# An antibody Fv against an ABM domain-containing protein

An arginine stood out in the middle of the site, on a helix lined with charged side chains and methionines. The target was an ABM domain-containing protein, and the binder was an antibody Fv, with VH and VL each numbered sequentially. All structures and binding effects described here were predicted, and none were measured.

Target: MTDEHPQIVTIFRSRLRPDAEANGYSAMADRMEERARTMPGFREIKTYTAADGERVSIVVFDNRTDHDRWRADPEHRRAQQLGRTDFYSEYSVTVCEQVRHHGFRHVPEPVSAPAPVNDGPDTARDEA

Starting design: VH: QVQLQQSRAELARPGASVKMSCKASGYSSNNGLMQWVKQRPGQALEWIGYIFMNDGGTKNNQKFKDKATLTADKSSSTAYMQLSSLTSDDSAVYYCARYDNDEYYWGQGTTLTVSS VL: DIVLTQSPAILSVTPGDSVSLSCRASQSVYHLNHWYQQRSHESPRLLITYTSELMSGIPSRFSGNGSGTDFTLNINSVETEDFGMYFCQQTVHGTRTFGGGTKLEIK

Predicted starting complex, target first:
Amino acid sequence: MTDEHPQIVTIFRSRLRPDAEANGYSAMADRMEERARTMPGFREIKTYTAADGERVSIVVFDNRTDHDRWRADPEHRRAQQLGRTDFYSEYSVTVCEQVRHHGFRHVPEPVSAPAPVNDGPDTARDEA
Amino acid sequence: QVQLQQSRAELARPGASVKMSCKASGYSSNNGLMQWVKQRPGQALEWIGYIFMNDGGTKNNQKFKDKATLTADKSSSTAYMQLSSLTSDDSAVYYCARYDNDEYYWGQGTTLTVSS
Amino acid sequence: DIVLTQSPAILSVTPGDSVSLSCRASQSVYHLNHWYQQRSHESPRLLITYTSELMSGIPSRFSGNGSGTDFTLNINSVETEDFGMYFCQQTVHGTRTFGGGTKLEIK
């Protein structure tokens, strides 16, 4: 089904408290990933850790309604409360509508060359 | 109101394989996670694993990695579990379970009897 | 492997009594402890999640507490519908382990 609404991208930046792991951070994070993957409209979640220890999670949902359902999910809200008391020393949440998406993947040896990737402003050949 | 309908009781011989099903209806998302649990008569519940209905991703209890194979058909909203190389220890009730809308739903159970 | 040990194995009580069921984990499960009820010939039913969060539709006479390795399910004023098996469960890192169960039976 063609998506008629922009995907919603959430960028969650955080730093862990020194005792976050002892308080069960990794266990809760795994639980939330499981939960998010069962939500309507879920597309992906990926977490990165920078060399200075800052963490960034990127979560993508199909549309605003599905994102709002995840935001209001009682299990997710409980985890957010624990985040403030037990896991994070700081965090920020940025919620964005996706304007454009482009990708490239090098595929060695196949007959088809890597999909055309255009970083220019006027090409709309990329997957949405 | 999610409903989980499991396939009916199975009778099998040692060494055979069986494939059970769990059909979901009334759910709010195609992305549901379906769990499987074993219970021998009078014994505790044992977690076998789970499967994400949308993409087929699984997580299995190491104890069952060579015993149980989980698959799903999202177009029919049906999860499957195949048990291989059956022994009498596999005689049990097998449940499927799914979390949805702040509730945890269980199937009625499928009884497997492995007789020599 | 995380082992959950439930005690007692059998608890015989009269309706109206208040009881506590114990679950001890071999290592910390933090707050990821859950309680299930299973009446005879029925599917399990989730009562409490995250140690102390009562599921919708579960009577307030049920409560849970604990943390780390020691967890308790409390039933205030047992009713006849409460007899059956009770299992604790942990869900650390996506794995699941059940305790051996406590049978609550009429004295």

That arginine was target R31. VH faced target E34 through P40, while VL covered the helix around A27 and a second helix bearing E75 and R78. The starting design served as the current lead until another outranked it.

## The light-chain rim and CDR-H2

The first design combined VH M to Q at position 53 with VL Y to I at position 30 and H to I at position 31. It ranked worse. In CDR-L1, Y30 had rested on target N23, G24 and A27, and H31 on M28 and L82, while VH M53 had no stable contact. Isoleucine may have covered the helix end less well than a flat ring, but the model could not place this design reliably, and no replacement was isolated.

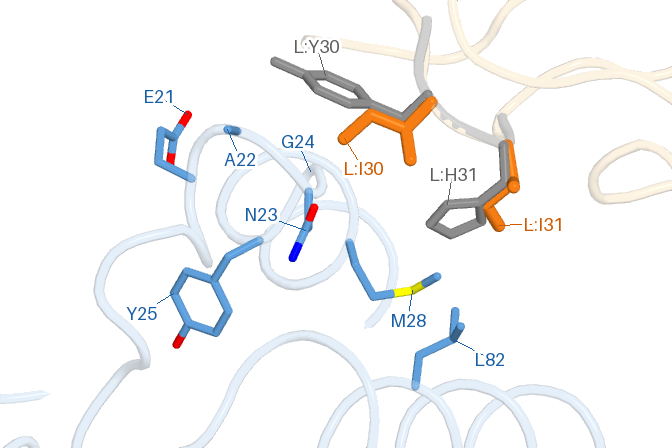
VL Y to I at position 30 and H to I at position 31, overlaid on the earlier pose near target N23, G24, M28 and L82, with old side chains gray, new ones orange and target residues blue. Dashes in these pictures mark polar contacts in a single prediction; the text follows the consensus of the predictions, so the two can differ.

VH F to T at position 52, made alone in CDR-H2, sent computed binding sharply down. The phenyl ring had lain against target R37 and T38. The new pose was uncertain, but threonine was probably too small to cover the arginine's long side chain.

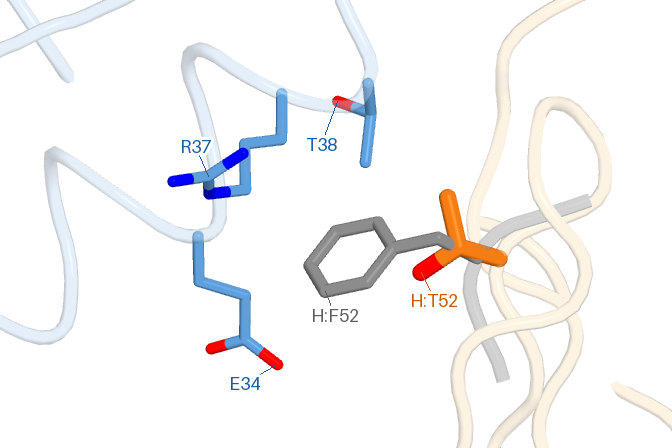
VH F to T at position 52, beside target E34, R37 and T38.

## Around the central arginine

Pairing VL E to I at position 53 with VL R to K at position 96 was predicted to be very damaging. E53 in CDR-L2 had touched target R78, and R96 in CDR-L3 had formed a salt bridge with E34 despite lying near R31. No dependable pose emerged. Lysine kept the charge, so any harm from it may have reflected its shorter reach or different hydrogen bonding.

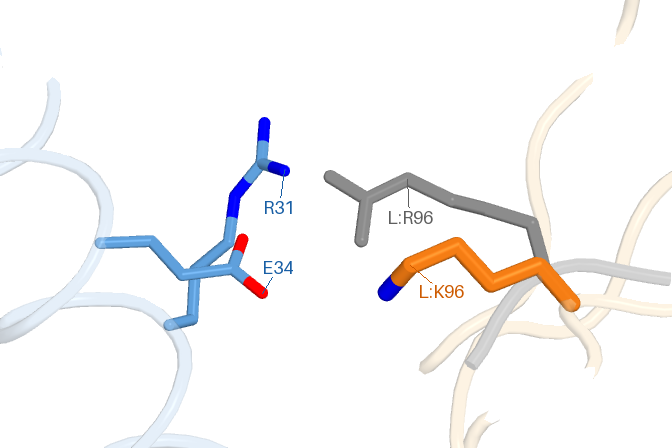
VL R to K at position 96, overlaid on the earlier pose with target R31 and E34.

VL Y to I at position 30 returned alongside VL S to D at position 52, and the design ranked far worse. S52 in CDR-L2 had no lasting contact to lose. That made the tyrosine's cover of target N23, G24 and A27 the more obvious loss, although the placement was too doubtful to confirm it.

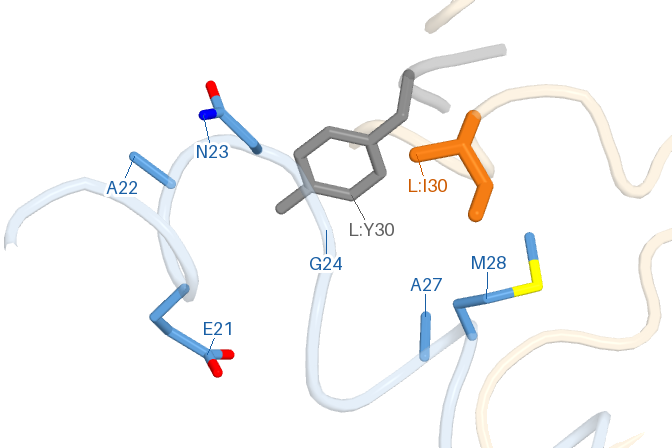
VL Y to I at position 30, near target N23, G24 and A27.

For VL Y to S at position 30 with VL R to N at position 96, the predicted effect was strongly negative. Its pose was unresolved. Serine offered little surface to the helix end, and neutral asparagine could not form a salt bridge with target E34, so either could have contributed.

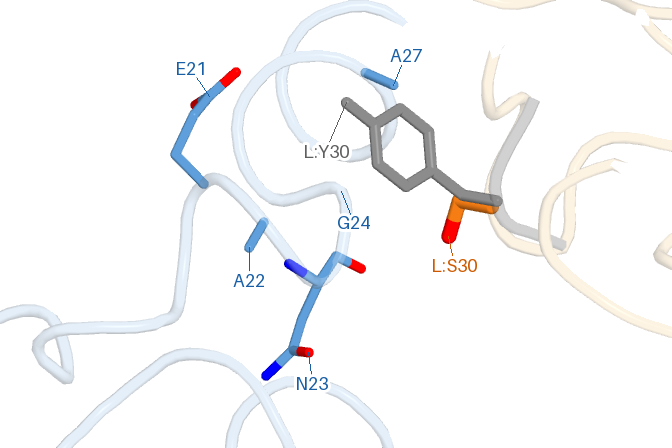
VL Y to S at position 30, superimposed on the earlier pose by target N23, G24 and A27.

VH D to T at position 55 together with VL Y to H at position 50 was expected to hurt greatly. D55 in CDR-H2 had paired with target R37. Y50 in CDR-L2 had bridged the helices, contacting M28, E75 and R78 and hydrogen bonding to R31 and E75. One replacement removed a charge and the other shortened a ring's reach, but their effects could not be separated, and no trustworthy pose was found.

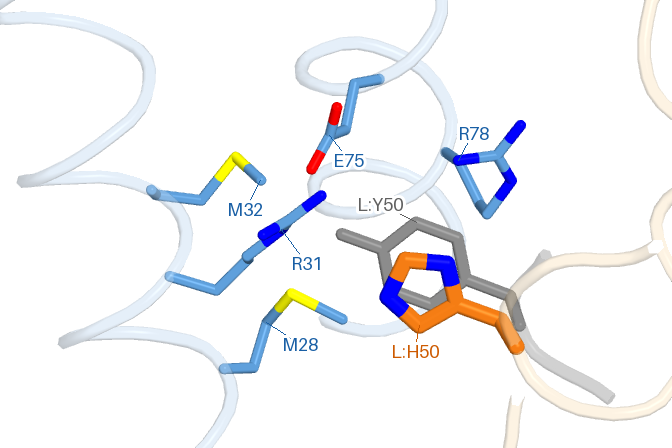
VL Y to H at position 50, overlaid on the earlier pose among target M28, R31, E75 and R78.

With VL H to K at position 93 alone, computed binding went far down. This CDR-L3 histidine had sat against target S26 and A27 and hydrogen bonded to D30. Lysine might seem a good partner for aspartate, yet the complex could not be modelled with confidence. The compact ring's fit probably mattered more than charge.

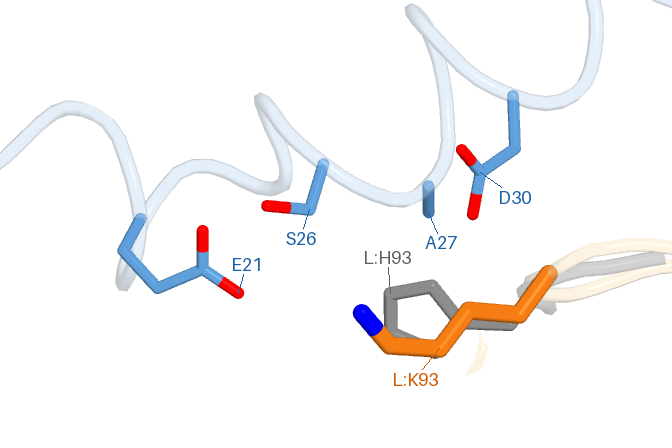
VL H to K at position 93, near target S26, A27 and D30.

The single replacement VL H to V at position 31 ranked better and became the current lead. Valine only grazed target M28 and L82, where histidine had made fuller contact. However, VL L32 now reached M28, and VL T91 met R31. The smaller side chain may have let its neighbors settle closer. Isoleucine here had appeared only with other replacements, so its own effect remained unknown.

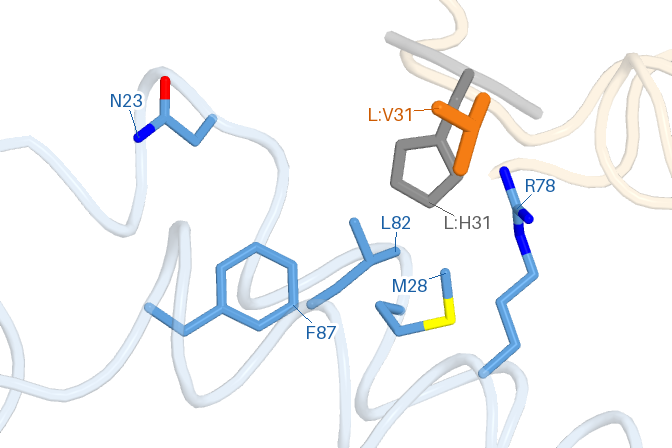
VL H to V at position 31, near target M28 and L82.

## The charged helix faces

VH Y to W at position 50 with VL R to S at position 96 was predicted to be highly damaging. Both original residues had engaged target E34, the CDR-H2 tyrosine through a hydrogen bond and close contact, the arginine through a salt bridge. The geometry became uncertain, plausibly because E34 lost both its hydroxyl and guanidinium partners.

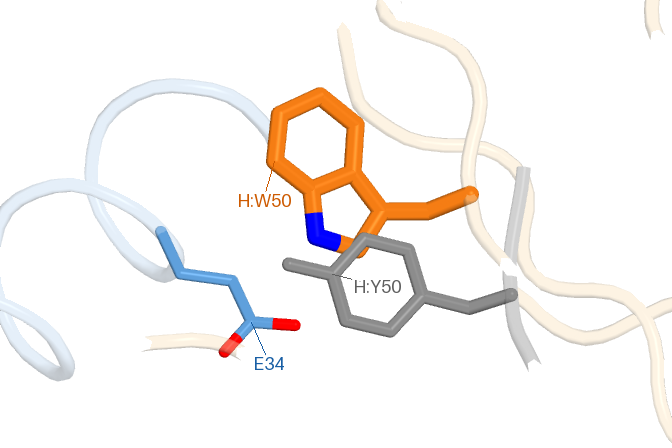
VH Y to W at position 50, beside target E34.

VL H to Q at position 34 with VL Y to D at position 50 was predicted to be tolerated, ranking about level with the current lead, which was kept. Q34 in CDR-L1 hydrogen bonded to target R31, which histidine had only brushed. D50 gave up the tyrosine's contacts and sat near the like-charged E75, while VH F52 gained contact with E34. Gains may have offset losses, and the tyrosine was evidently dispensable in this setting.

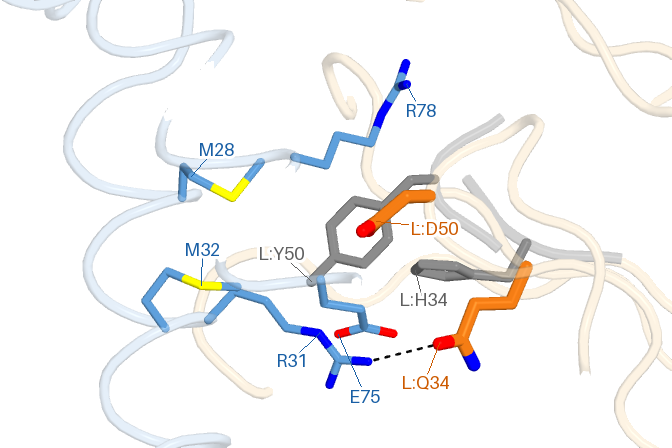
VL Y to D at position 50 and H to Q at position 34, with target M28, R31, E75 and R78.

A design carrying VH Y to L at position 50, VH D to T at position 55 and VL Y to I at position 30 ranked far worse. It removed the hydroxyl serving target E34, the charge paired with R37 and the ring over N23 and G24. With no reliable pose, none could be singled out.

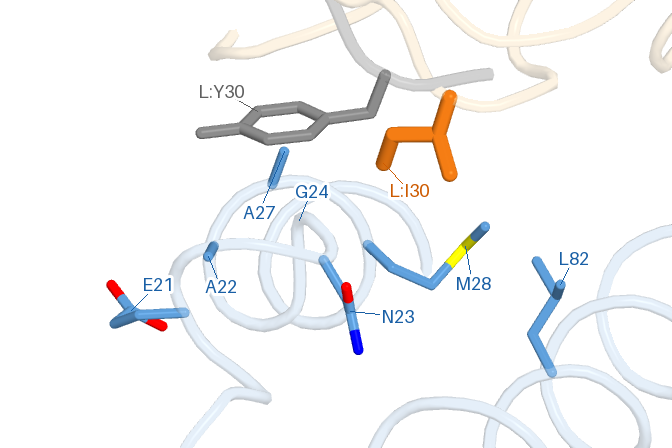
VL Y to I at position 30, by target N23, G24 and A27.

## CDR-H3 and the flanking loops

Computed binding went steeply down with VH Y to H at position 99, VH D to R at position 102 and VL E to W at position 53. In the current lead, CDR-H3 had held target R35 through a Y99 hydrogen bond and a D102 salt bridge, and VL E53 had paired with R78. Arginine at 102 might have suited nearby target D73 but could have repelled R35. The uncertain placement left this as conjecture.

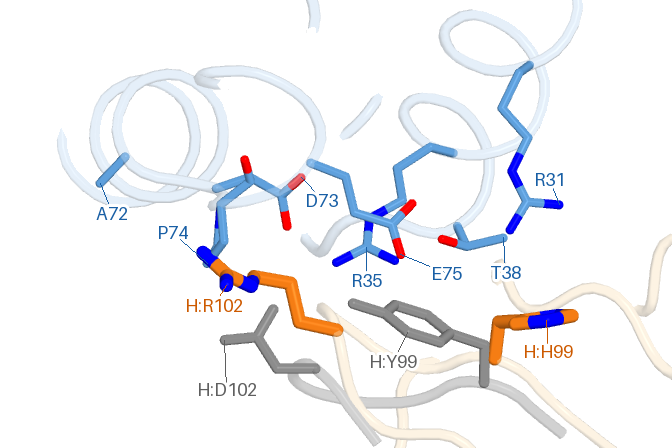
VH Y to H at position 99 and D to R at position 102, overlaid on the earlier pose near target R35, D73 and P74.

VH N to K at position 54 with VL S to D at position 52 was expected to help, and this design became the current lead. K54 hydrogen bonded to the target F42 backbone, where asparagine had made no consistent contact. D52 turned a glancing touch on R78 into a salt bridge. VH Y99 also gained a hydrogen bond to E75, while VH S29 left P40 and VL Y50 and E53 stopped nestling against R78. Credit could not be divided, but D52's earlier poor showing now seemed more likely due to the accompanying loss of VL Y30.

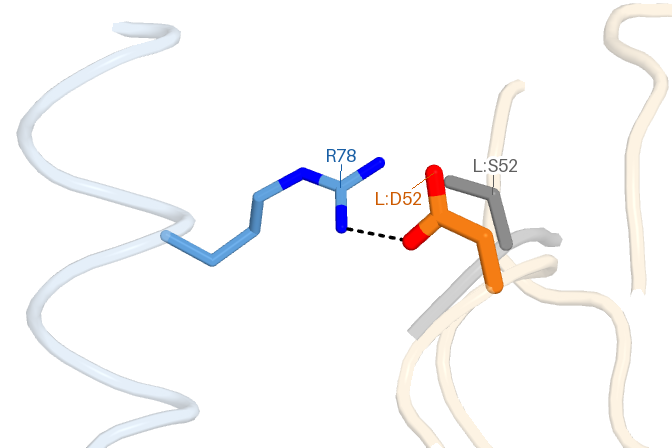
VL S to D at position 52, beside target R78.

The predicted effect of VH F to N at position 52, VL L to D at position 32 and VL G to I at position 94 was strongly negative. F52 had covered target R37, L32 had lain against A27, M28 and R31, and G94 had skimmed E34. No convincing pose resulted. Polar groups in place of hydrophobic ones, or crowding at the glycine, could explain the drop.

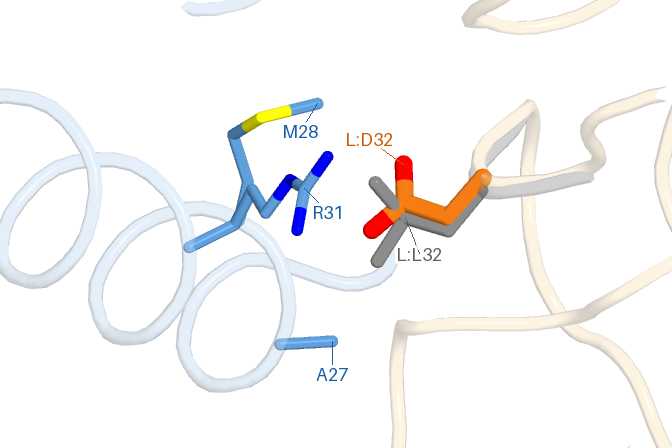
VL L to D at position 32, superimposed on the earlier pose with target A27, M28 and R31.

VH N to G at position 101, VL E to I at position 53 and VL G to D at position 94 together ranked far better, giving a new current lead. G101 traded asparagine's contacts with target M39 and P40 for a backbone hydrogen bond to R35. I53 exchanged the R78 salt bridge for contact with P74, E75 and R78, while D94 only brushed R31. Nearby, VL T49 hydrogen bonded to E75, and VL Y50 left R31 and reached M32. VL Y30 lost A27, and VH K59 approached the like-charged R31.

No replacement was isolated. With VL D52 already pairing with R78, position 53 may have been free to turn hydrophobic, whereas the earlier I53 design had lacked both D52 and R96.

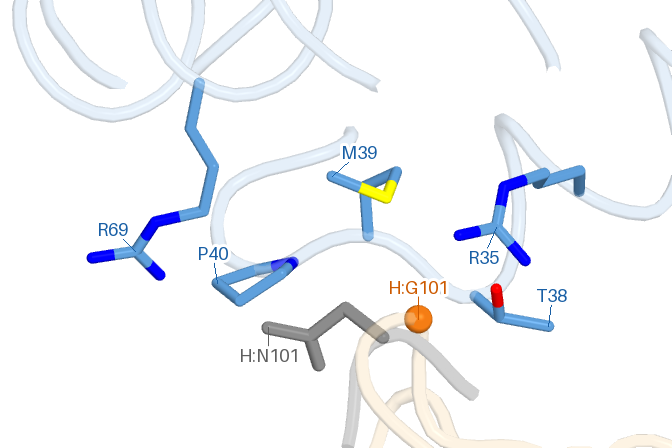
VH N to G at position 101, near target R35, M39 and P40.

VH D to I at position 55 with VL L to P at position 32 was predicted to be severely damaging. Isoleucine could not keep the salt bridge to target R37, and proline may have distorted CDR-L1 where leucine had met A27 and R31. The pose was too uncertain to distinguish these explanations.

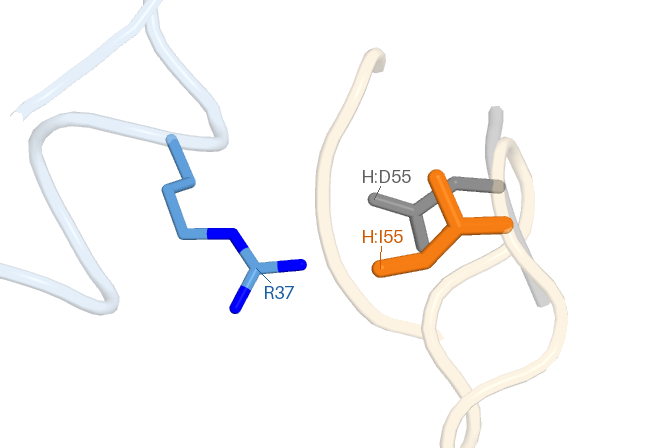
VH D to I at position 55, overlaid on the earlier pose beside target R37.

## The whole interface

The best design carried VH K54 and G101 with VL V31, D52, I53 and D94. It ranked far better than the start, and its interface was predicted with confidence.

Final design: VH: QVQLQQSRAELARPGASVKMSCKASGYSSNNGLMQWVKQRPGQALEWIGYIFMKDGGTKNNQKFKDKATLTADKSSSTAYMQLSSLTSDDSAVYYCARYDGDEYYWGQGTTLTVSS VL: DIVLTQSPAILSVTPGDSVSLSCRASQSVYVLNHWYQQRSHESPRLLITYTDILMSGIPSRFSGNGSGTDFTLNINSVETEDFGMYFCQQTVHDTRTFGGGTKLEIK

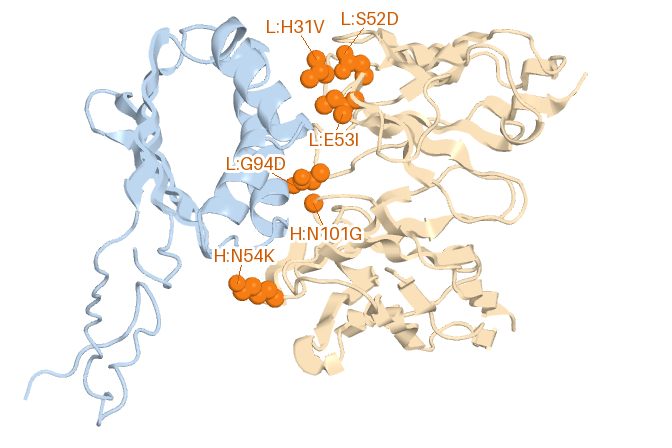
The final complex, with the target pale blue, the binder pale orange and side chains that differ from the start as orange spheres.

The predictions favored ring side chains at VH F52, over target R37, and at VL H93, which began beside D30 but was not among the final contacts. They also favored the small valine at VL 31. These preferences were the clearest because each came from a single replacement.

Combined replacements supported keeping a hydroxyl and an arginine for target E34 (VH Y50 and VL R96), an acid for R37 (VH D55), and aromatic and aliphatic cover around N23 to R31 (VL Y30 and L32). In the best model, R35 met VH Y99 and the G101 backbone, while R78 met an acid and a hydrophobic neighbor (VL D52 and I53). VH K54 was less certain, since it ended near the like-charged R43.

Overall, the predictions favored serving both the charged tips and the nonpolar stems of the target's arginines. They argued against shrinking VH F52, removing the partners of E34 or R37, and assuming that lysine could stand in for histidine or arginine.